# Reading a minibinder interface on a bacterial GST-domain protein

The target is a bacterial protein containing a glutathione S-transferase (GST) N-terminal domain. The sequence used here may be only part of the full protein.

Target sequence: MVLKLYDLAGAEDNIRFSPYCWRVKMALKHKGLEFEGIPWRYVEKEVIAFSKQIAVPVLVDDNKTIVDSWDIACYLESNYSQQPSLFGGKFAESEALFIKFWCETQIDPIIFKIVVLDVFEKLHEKDKDYFRKSREAKLGKTLEEFAQPNRDSVQALNQALQPLRKTLKFQPYLGGDEANFADYIIFASFMWIASISSTKILERDDSIYIWRERLLNSFDGYAYNAIKASDNL

The site spans helices and loops. One stretch of the target, from Lys45 to Ala55, mixes polar side chains with nonpolar Ala49 and Ile54. Elsewhere the target offers Tyr20, Ser69 and the acidic Asp68 and Glu104, along with a helical stretch carrying Tyr130, Ser134 and the basic Arg135 and Lys138.

The starting design is a minibinder of 82 residues: MSEIQERVVEKAGSVSGFQEFLNSDDPEAAELRDALFAELEEAAAEGDGELLLDVVSLFPADTDDEAREGREIQDAVEERLQ

Backbone model:
């Protein structure tokens, strides 16, 4: 049985930028699990109605539907325990949960300011009206007023990344000698930028840059090849 | 999106605002809520479960937390339709 992952897509099917979906894709590759990535667009709510939610990622494993990227990772860890561990034990899993919320509260909000207009421009036409209306209502301002694809946001992001940068001077991954799910959480946020924006974030000698390159090239260049396909559009 | 749905988005502003809207004693909120549920009851009578998802989808679910909150709103709306 091939796993199915509903994965957010832009105008073209190979534009895949969602950080939550990227967390799951890296987890699936880490586990060595074959899956079908199904492109999904925001207004296609009925296509995932069986999941009882309006967002991706949605994982289907035979008769089971799992939602929430963290719950999907936990599901993969317990249900595919013969495959390489995502966390490396319950202690590491507990620490990865902290990394998850650090990323979501301190990193991703800055990235959103950097990428929101790029996201909007690369959406399928049918998604553009929905995205603008719903996000402007939440933000209380236009996307253009909110967006900050500038030096100040890049500087703020680099300041927020210091815990990661300093850790990576001592070890190649957050997981130590090998990447674990904590690495994939943060890496997925960089895939959000890399898949959709041309904004330069990192210098080549930055420990984060080196770490990101390792992950881009992992699993036979899986993430790298996804970026290359996106750039060809 | 209907005129009533647009007013709900403006009134609620967010998933958490929508939960407050559902429980508000404010007369203006109560009138809008009654109008919203009249639309939902009409759709439910016609077997249109898609309208419930349309209400939830008015609020973006960009994060896992927001998606979870959306599922909670769906449950709360379904409960009130009983």
């Amino acid at each position: 049985m091939v796993l199915k992952l509903y994965d957010l897509a832009g105008a073209e099917d190979n534009i895949r930028f969602s950080p939550y979906c990227w967390r799951v894709k890296m987890a699936l590759k880490h586990k060595g699990l074959e899956f079908e990535g199904i492109p999904w667009r925001y207004v296609e709510k009925e296509v995932i109605a069986f999941s009882k939610q309006i967002a991706v990622p949605v994982l289907v494993d035979d008769n089971k539907t799992i939602v929430d990227s963290w719950d999907i990772a936990c599901y993969l860890e317990s249900n595919y325990s013969q495959q390489p561990s995502l966390f490396g034990g319950k202690f590491a899993e507990s620490e990865a949960l902290f990394i998850k919320f650090w990323c979501e509260t301190q990193i991703d909000p800055i990235i959103f300011k950097i990428v929101v207009l790029d996201v909007f421009e690369k959406l399928h036409e049918k998604d553009k009206d929905y995205f603008r209306k719903s996000r402007e209502a939440k933000l209380g301002k236009t996307l253009e007023e909110f967006a900050q694809p500038n030096r100040d946001s890049v500087q703020a992001l680099n300041q927020a990344l210091q815990p990661l940068r300093k850790t990576l001077k001592f070890q190649p991954y957050l997981g130590g000698d090998e990447a674990n799910f904590a690495d994939y959480i943060i890496f997925a946020s960089f895939m959000w930028i890399a898949s959709i924006s041309s904004t330069k974030i990192l210098e080549r000698d930055d420990s984060i840059y080196i770490w990101r390159e390792r992950l881009l090239n992992s699993f036979d260049g899986y993430a790298y090849n996804a970026i290359k396909a996106s750039d060809n559009l | 999106m209907s005129e009533i749905q647009e007013r709900v988005v403006e009134k609620a502003g967010s998933v958490s605002g929508f939960q407050e809207f559902l429980n508000s004693d404010d007369p203006e909120a109560a009138e809008l809520r009654d109008a919203l549920f009249a639309e939902l009851e009409e759709a439910a009578a016609e077997g249109d479960g898609e309208l419930l998802l349309d209400v939830v989808s008015l609020f973006p679910a960009d994060t896992d937390d927001e998606a979870r909150e959306g599922r909670e709103i769906q449950d709360a709306v379904e409960e009130r339709l009983q």

All structures and changes in binding described here are computed from modelled interfaces, not measured. Each step alters the binder and is compared with the reference, the best design up to that point.

## 1. What does p.Asp64Pro do to the complex?

Binder Asp64, in helix 5, rests against target Tyr20, Asp68 and Ser69 and hydrogen-bonds to the serine's side chain and backbone. It also sits near the like charges of target Asp68 and Glu104.

Prediction: The modelled interface deteriorates, so the starting design remains the reference. Proline touches target Tyr20 and Glu104, but the Ser69 bonds disappear and binder Thr63 loses its contact with Tyr20. Those bonds probably outweigh any relief from charge repulsion.

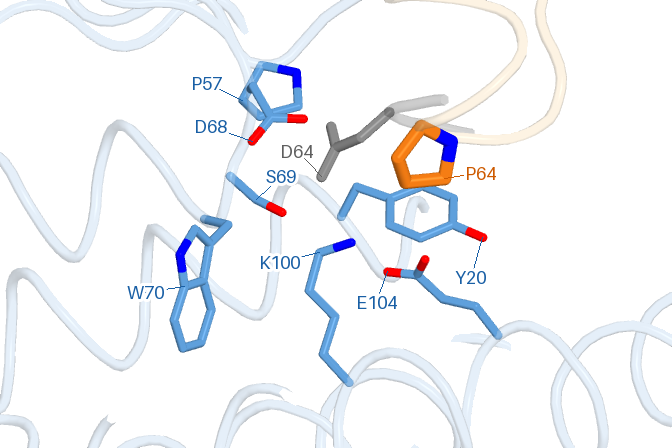
Binder p.Asp64Pro, with the old side chain gray, the new one orange, and target residues including Tyr20, Ser69 and Glu104 blue. These views use one predicted model apiece and draw its polar contacts as dashes; the text goes by what most predictions agree on, which may be fewer bonds.

## 2. How does p.Ala61Val fare?

Ala61 lies in the binder loop between helices 4 and 5, against target Ile54.

Prediction: Computed binding is about the same, and alanine stays. Valine reaches target Ala55 as well as Ile54, and binder Gln74 gains a hydrogen bond to the backbone of target Lys52. There seems to be room for a slightly larger nonpolar group, but little reward.

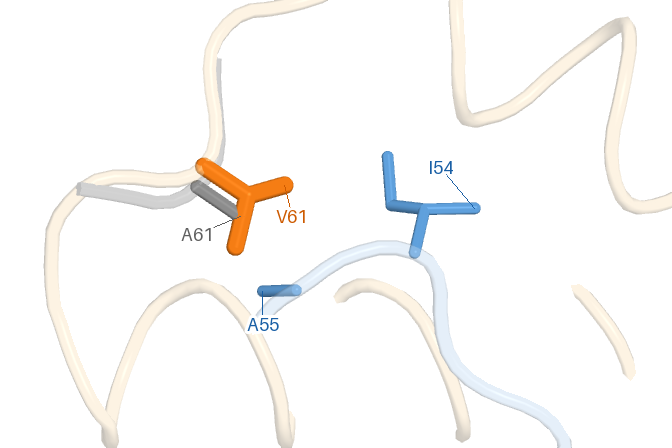
Binder p.Ala61Val beside target Ile54 and Ala55.

## 3. What follows from p.Thr63Phe?

Binder Thr63, in the same loop, leans on target Tyr20.

Prediction: The substitution is predicted to destabilize the complex severely and is dropped. The variant cannot be placed reliably on the target, so its contacts are unknown. A phenyl ring may be too large for the space threonine occupies.

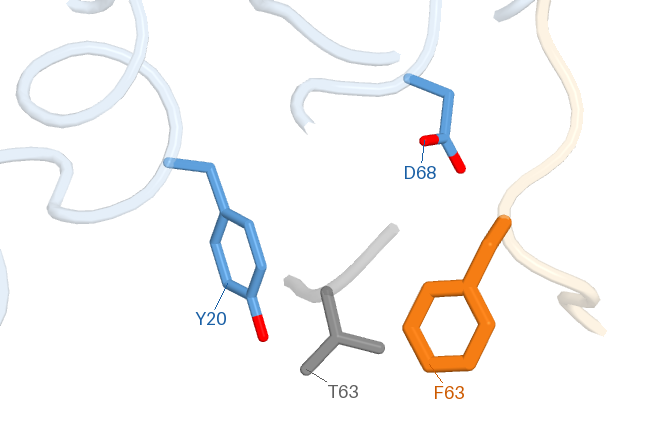
Binder p.Thr63Phe overlaid on the reference pose, with target Tyr20 and Asp68.

## 4. What does p.Pro60Tyr/p.Asp64Arg change?

Binder loop residue Pro60 contacts target Ser134, Arg135 and Lys138, while binder Asp64 hydrogen-bonds to target Ser69.

Prediction: Computed binding goes down sharply, and neither substitution is kept. No dependable bound arrangement emerges. Arginine might seem suited to the nearby target acids, but it is much longer than aspartate and cannot accept the same hydrogen bonds. Either substitution, or both, could be responsible.

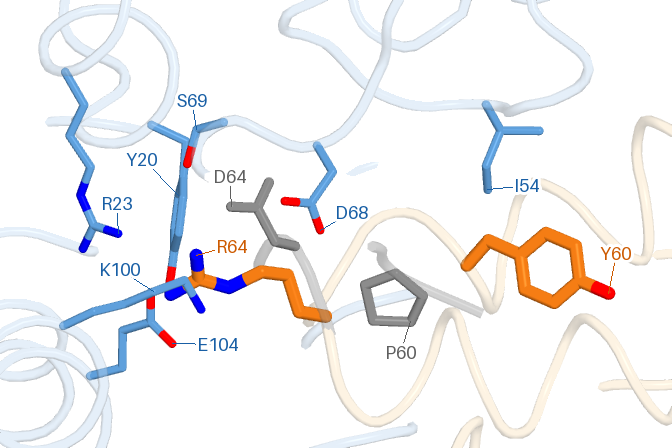
Binder p.Pro60Tyr/p.Asp64Arg overlaid on the reference pose, with target residues including Tyr20, Asp68, Ser69 and Glu104.

## 5. How does the interface respond to p.Asp62Phe?

Asp62, in the binder loop, forms a salt bridge with target Arg135.

Prediction: This step is predicted to be strongly deleterious, and aspartate stays. The binder's position becomes uncertain. Phenylalanine cannot pair with arginine through a salt bridge, so losing the negative charge is a likely cause.

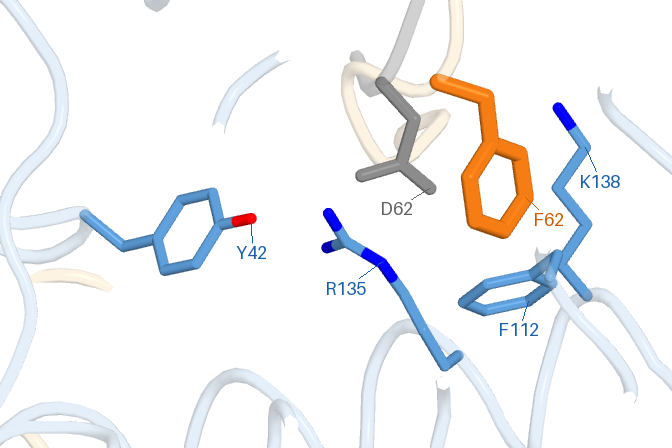
Binder p.Asp62Phe with target Tyr42, Phe112, Arg135 and Lys138.

## 6. What is the effect of p.Asp64Phe?

Here an aromatic ring replaces the binder aspartate that touches target Tyr20 and Asp68 and bonds to Ser69.

Prediction: The modelled interface deteriorates greatly, leaving the reference unchanged. The variant has no trustworthy placement. Phenylalanine's side chain cannot supply the Ser69 hydrogen bonds, and its bulk may add to the cost.

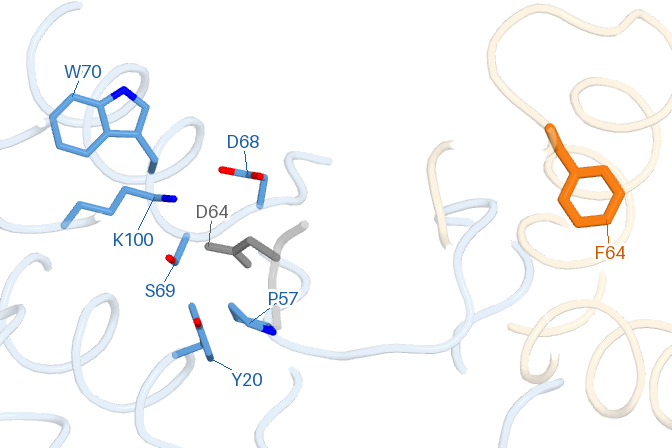
Binder p.Asp64Phe overlaid on the reference pose, with target residues including Tyr20, Asp68, Ser69 and Trp70.

## 7. What happens with p.Pro60Gly?

The ring of binder Pro60 constrains the loop and lies against target Ser134, Arg135 and Lys138.

Prediction: Glycine is predicted to stabilize the complex, and this variant becomes the reference. The ring's contacts give way to a hydrogen bond between the Gly60 backbone and target Lys138. Binder Ser14 now touches that lysine too, and binder Gln74 bonds to the backbone of target Lys52. A more flexible loop may let the binder settle more closely.

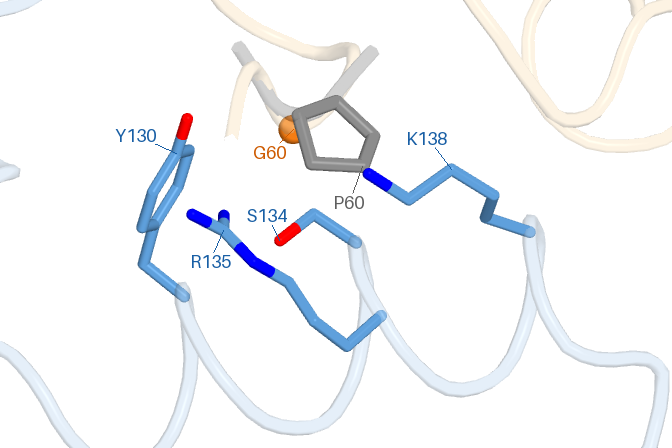
Binder p.Pro60Gly with target Tyr130, Ser134, Arg135 and Lys138.

## 8. How does p.Asp62Gly compare?

In the new reference, binder Asp62 forms salt bridges with both Arg135 and Lys138 of the target.

Prediction: Computed binding goes down steeply, so the substitution is set aside. Glycine only grazes target Tyr20, Arg135 and Lys138, and binder Leu53 replaces Val56 against target Ile54. Since both a bulky residue and a tiny one fare badly at position 62, the missing charge is the simplest explanation.

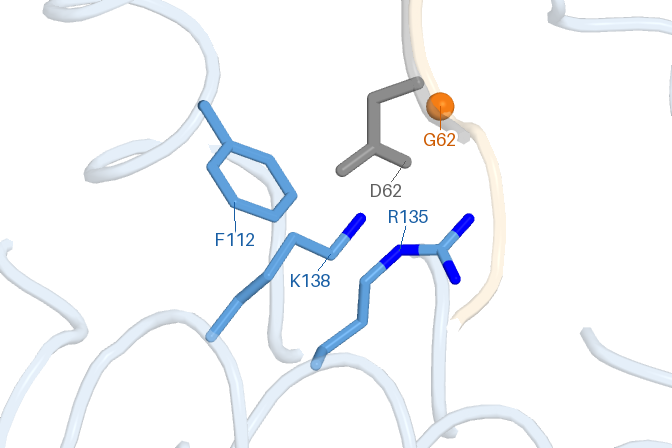
Binder p.Asp62Gly with target Phe112, Arg135 and Lys138.

## 9. What comes of p.Phe59Tyr?

Binder loop residue Phe59 makes only glancing contact with target Ile54, Tyr130 and Ser134. Tyrosine adds a hydroxyl to its ring.

Prediction: The substitution is predicted to impair binding greatly and is not kept. Tyrosine brushes target Ser134 and Lys138, and such faint contacts do not explain the loss. The hydroxyl might disturb the binder's own packing.

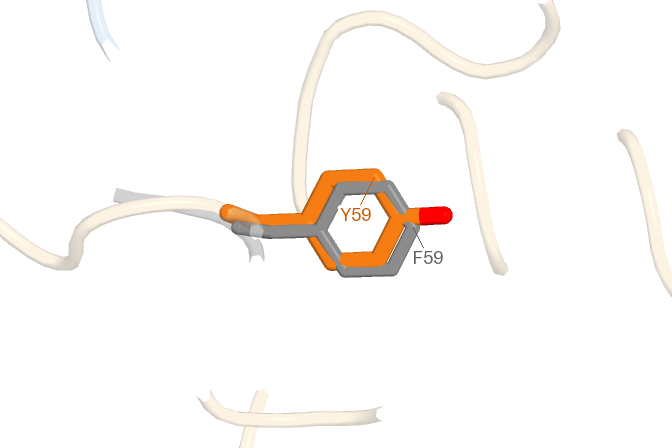
Binder p.Phe59Tyr, with no target residue near enough to draw.

## 10. What does p.Leu53Tyr do?

Leu53, in binder helix 4, sits against target Ala49.

Prediction: The modelled interface improves, and Tyr53 joins Gly60 in the reference. Tyrosine contacts target Lys45, Ala49, Lys52, Gln53 and Ile54, and hydrogen-bonds to the backbones of Lys45 and Gln53. Binder Glu66 also settles against target Lys138. A broad ring with a polar tip probably suits this patch, which offers both nonpolar surface and accessible backbone.

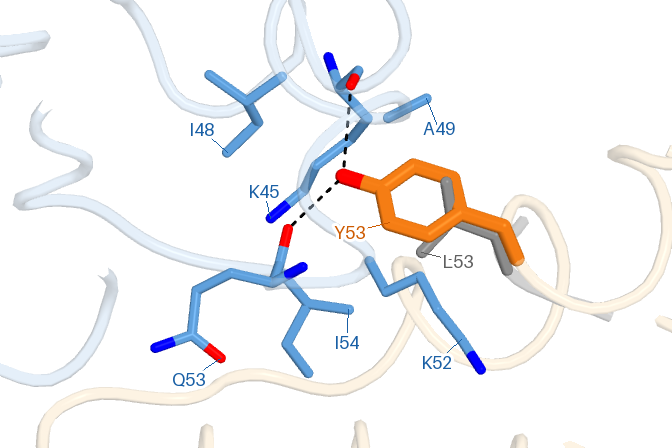
Binder p.Leu53Tyr with target Lys45, Ile48, Ala49, Lys52, Gln53 and Ile54.

## 11. How does p.Glu66Gln affect the complex?

Binder Glu66, in helix 5, lies against target Lys138 and forms a salt bridge with it.

Prediction: The change is predicted to be neutral, and glutamate stays. Glutamine hydrogen-bonds to the same lysine. The backbones of binder Leu58 and Gly60 gain bonds to target Tyr130 and Lys138, respectively, while binder Val56 loses contact with target Ile54. The new hydrogen bonds may offset the lost charge pair.

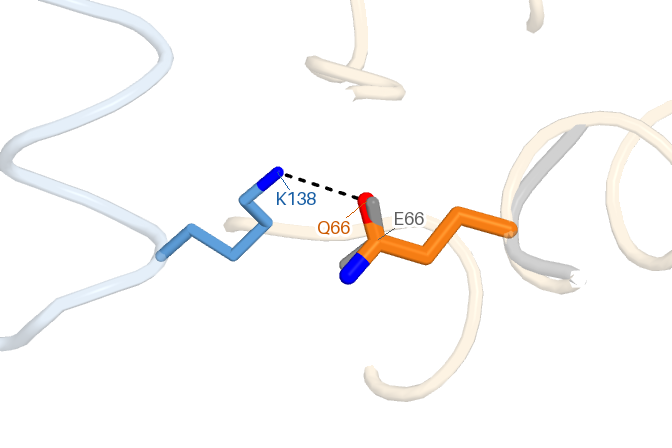
Binder p.Glu66Gln beside target Lys138.

## 12. Where does p.Asp64Tyr lead?

Binder Asp64 still bonds to target Ser69, next to Tyr20 and Asp68. Tyrosine offers a hydrogen-bonding group on a much larger frame.

Prediction: Tyrosine is predicted to destabilize the complex severely, and the reference stands. No reliable bound structure is obtained. A hydroxyl at the far end of a ring apparently cannot stand in for a short carboxylate.

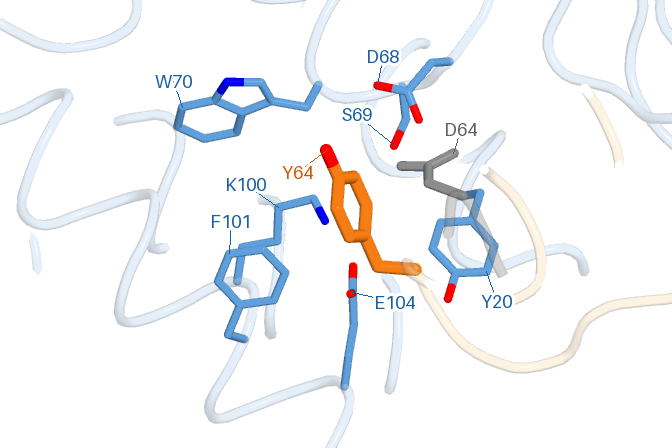
Binder p.Asp64Tyr with target residues including Tyr20, Asp68, Ser69 and Glu104.

## 13. What results from p.Ser14Thr/p.Val15Ile?

Binder Ser14, in a loop, touches target Lys138, while Val15 in binder helix 2 just skims target Ile54.

Prediction: Computed binding holds about level, and neither substitution is carried forward. Threonine and isoleucine keep much the same contacts, while binder Glu66 loses its packing against target Lys138. The added carbons seem to find little new surface to cover.

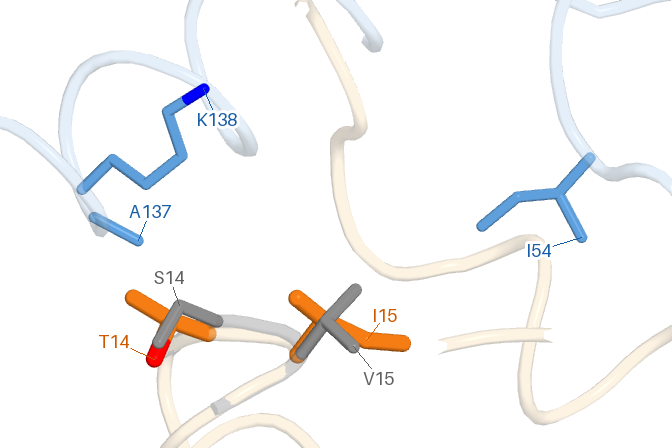
Binder p.Ser14Thr/p.Val15Ile with target Ile54, Ala137 and Lys138.

## 14. How does p.Asp62Lys fare?

This step reverses the charge of binder Asp62, the salt-bridge partner of target Arg135 and Lys138.

Prediction: Lysine is predicted to be highly deleterious and is discarded. The binder can no longer be positioned with confidence. As with phenylalanine and glycine, the carboxylate is gone, and repulsion from the two basic target residues probably works against lysine too.

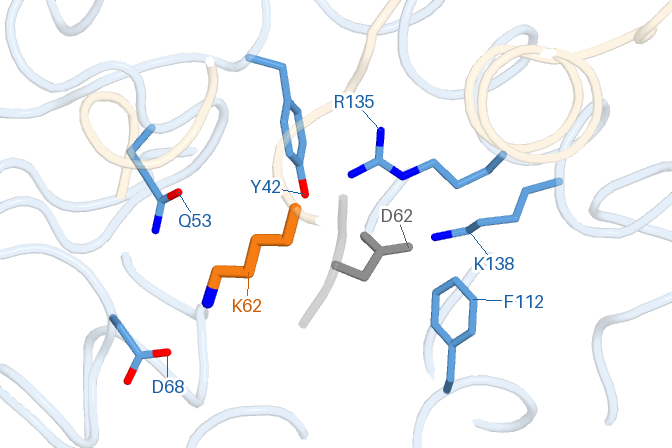
Binder p.Asp62Lys overlaid on the reference pose, with target residues including Phe112, Arg135 and Lys138.

## 15. What happens with p.Phe59Met?

In the current reference, binder Phe59 hydrogen-bonds through its backbone to target Tyr130.

Prediction: The modelled interface is about as good as before, so phenylalanine stays. Methionine lightly touches target Ile54 and Tyr130. The backbone of binder Leu58 picks up a bond to Tyr130, and binder Val56 loses its Ile54 contact. Together with the tyrosine result, this suggests that position 59 prefers a nonpolar side chain, which need not be aromatic.

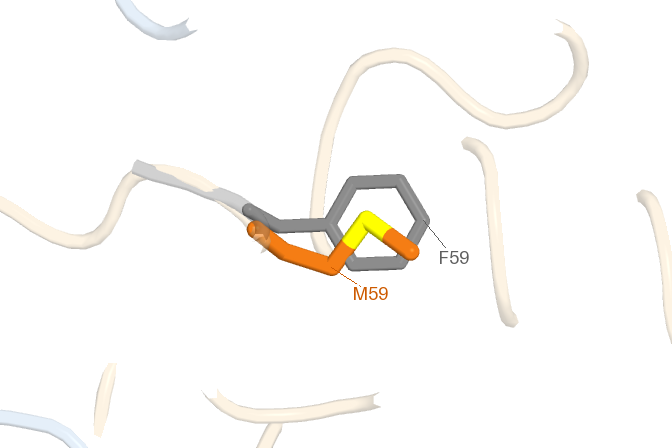
Binder p.Phe59Met, with no target residue close enough to show.

## 16. What is the effect of p.Asn23Glu/p.Leu58Glu?

Asn23, in binder helix 2, has no consistent contact with the target. Leu58, in binder helix 4, only brushes target Tyr130 and Ser134.

Prediction: Computed binding goes up, and both substitutions enter the reference. Glu23 likewise finds no lasting target partner, while the Glu58 backbone hydrogen-bonds to target Tyr130. That bond also appears with leucine in two neutral steps, so the contacts do not fully explain the gain. Added negative charge may complement the site's basic residues, but neither substitution can be credited alone.

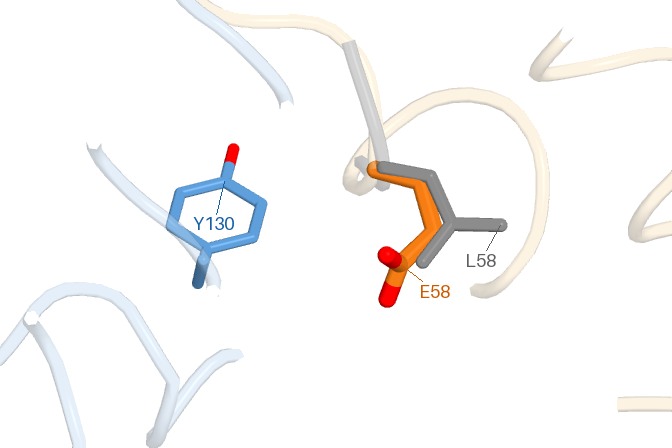
Binder p.Leu58Glu beside target Tyr130.

## What does this target want from a binder?

The best design overall carries p.Asn23Glu/p.Leu53Tyr/p.Leu58Glu/p.Pro60Gly. It is predicted to bind far better than the starting design, and its interface is modelled with confidence.

Final sequence: MSEIQERVVEKAGSVSGFQEFLESDDPEAAELRDALFAELEEAAAEGDGELLYDVVSEFGADTDDEAREGREIQDAVEERLQ

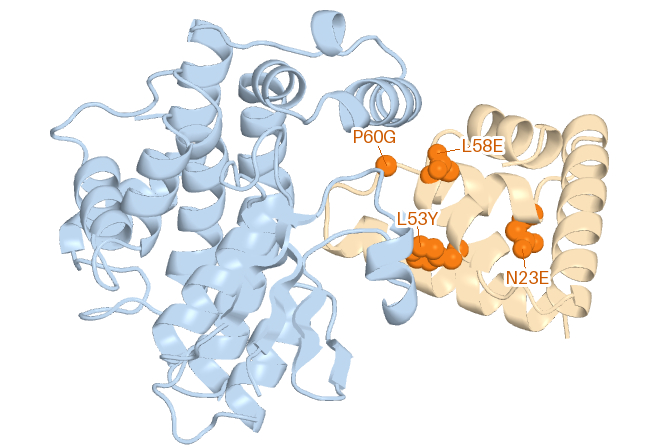
The whole final complex, with the target pale blue, the binder pale orange, and side chains that differ from the start as orange spheres.

The predictions favor keeping two binder aspartates. Asp62 pairs with target Arg135 and Lys138, and Asp64 hydrogen-bonds to target Ser69 despite the acids nearby. Every variant that replaces either is predicted to impair binding.

They also favor tyrosine at binder position 53, covering the target surface from Lys45 to Ile54, and glycine at position 60. Glutamates at 23 and 58 are favored as a pair. In the final model, the backbone of binder residues 57 to 59 bonds to target Tyr130, binder Val56 and Ala61 meet target Ile54, and binder Asp75 and Glu78 form salt bridges with target Lys52, though those bridges are not tested by any step.

Conservative substitutions at binder positions 61 and 66, and at 14 and 15 together, are predicted to be neutral, as is methionine at 59. The predictions argue against tyrosine at 59, against aromatic rings anywhere from 62 to 64, and against removing or reversing the charge at 62.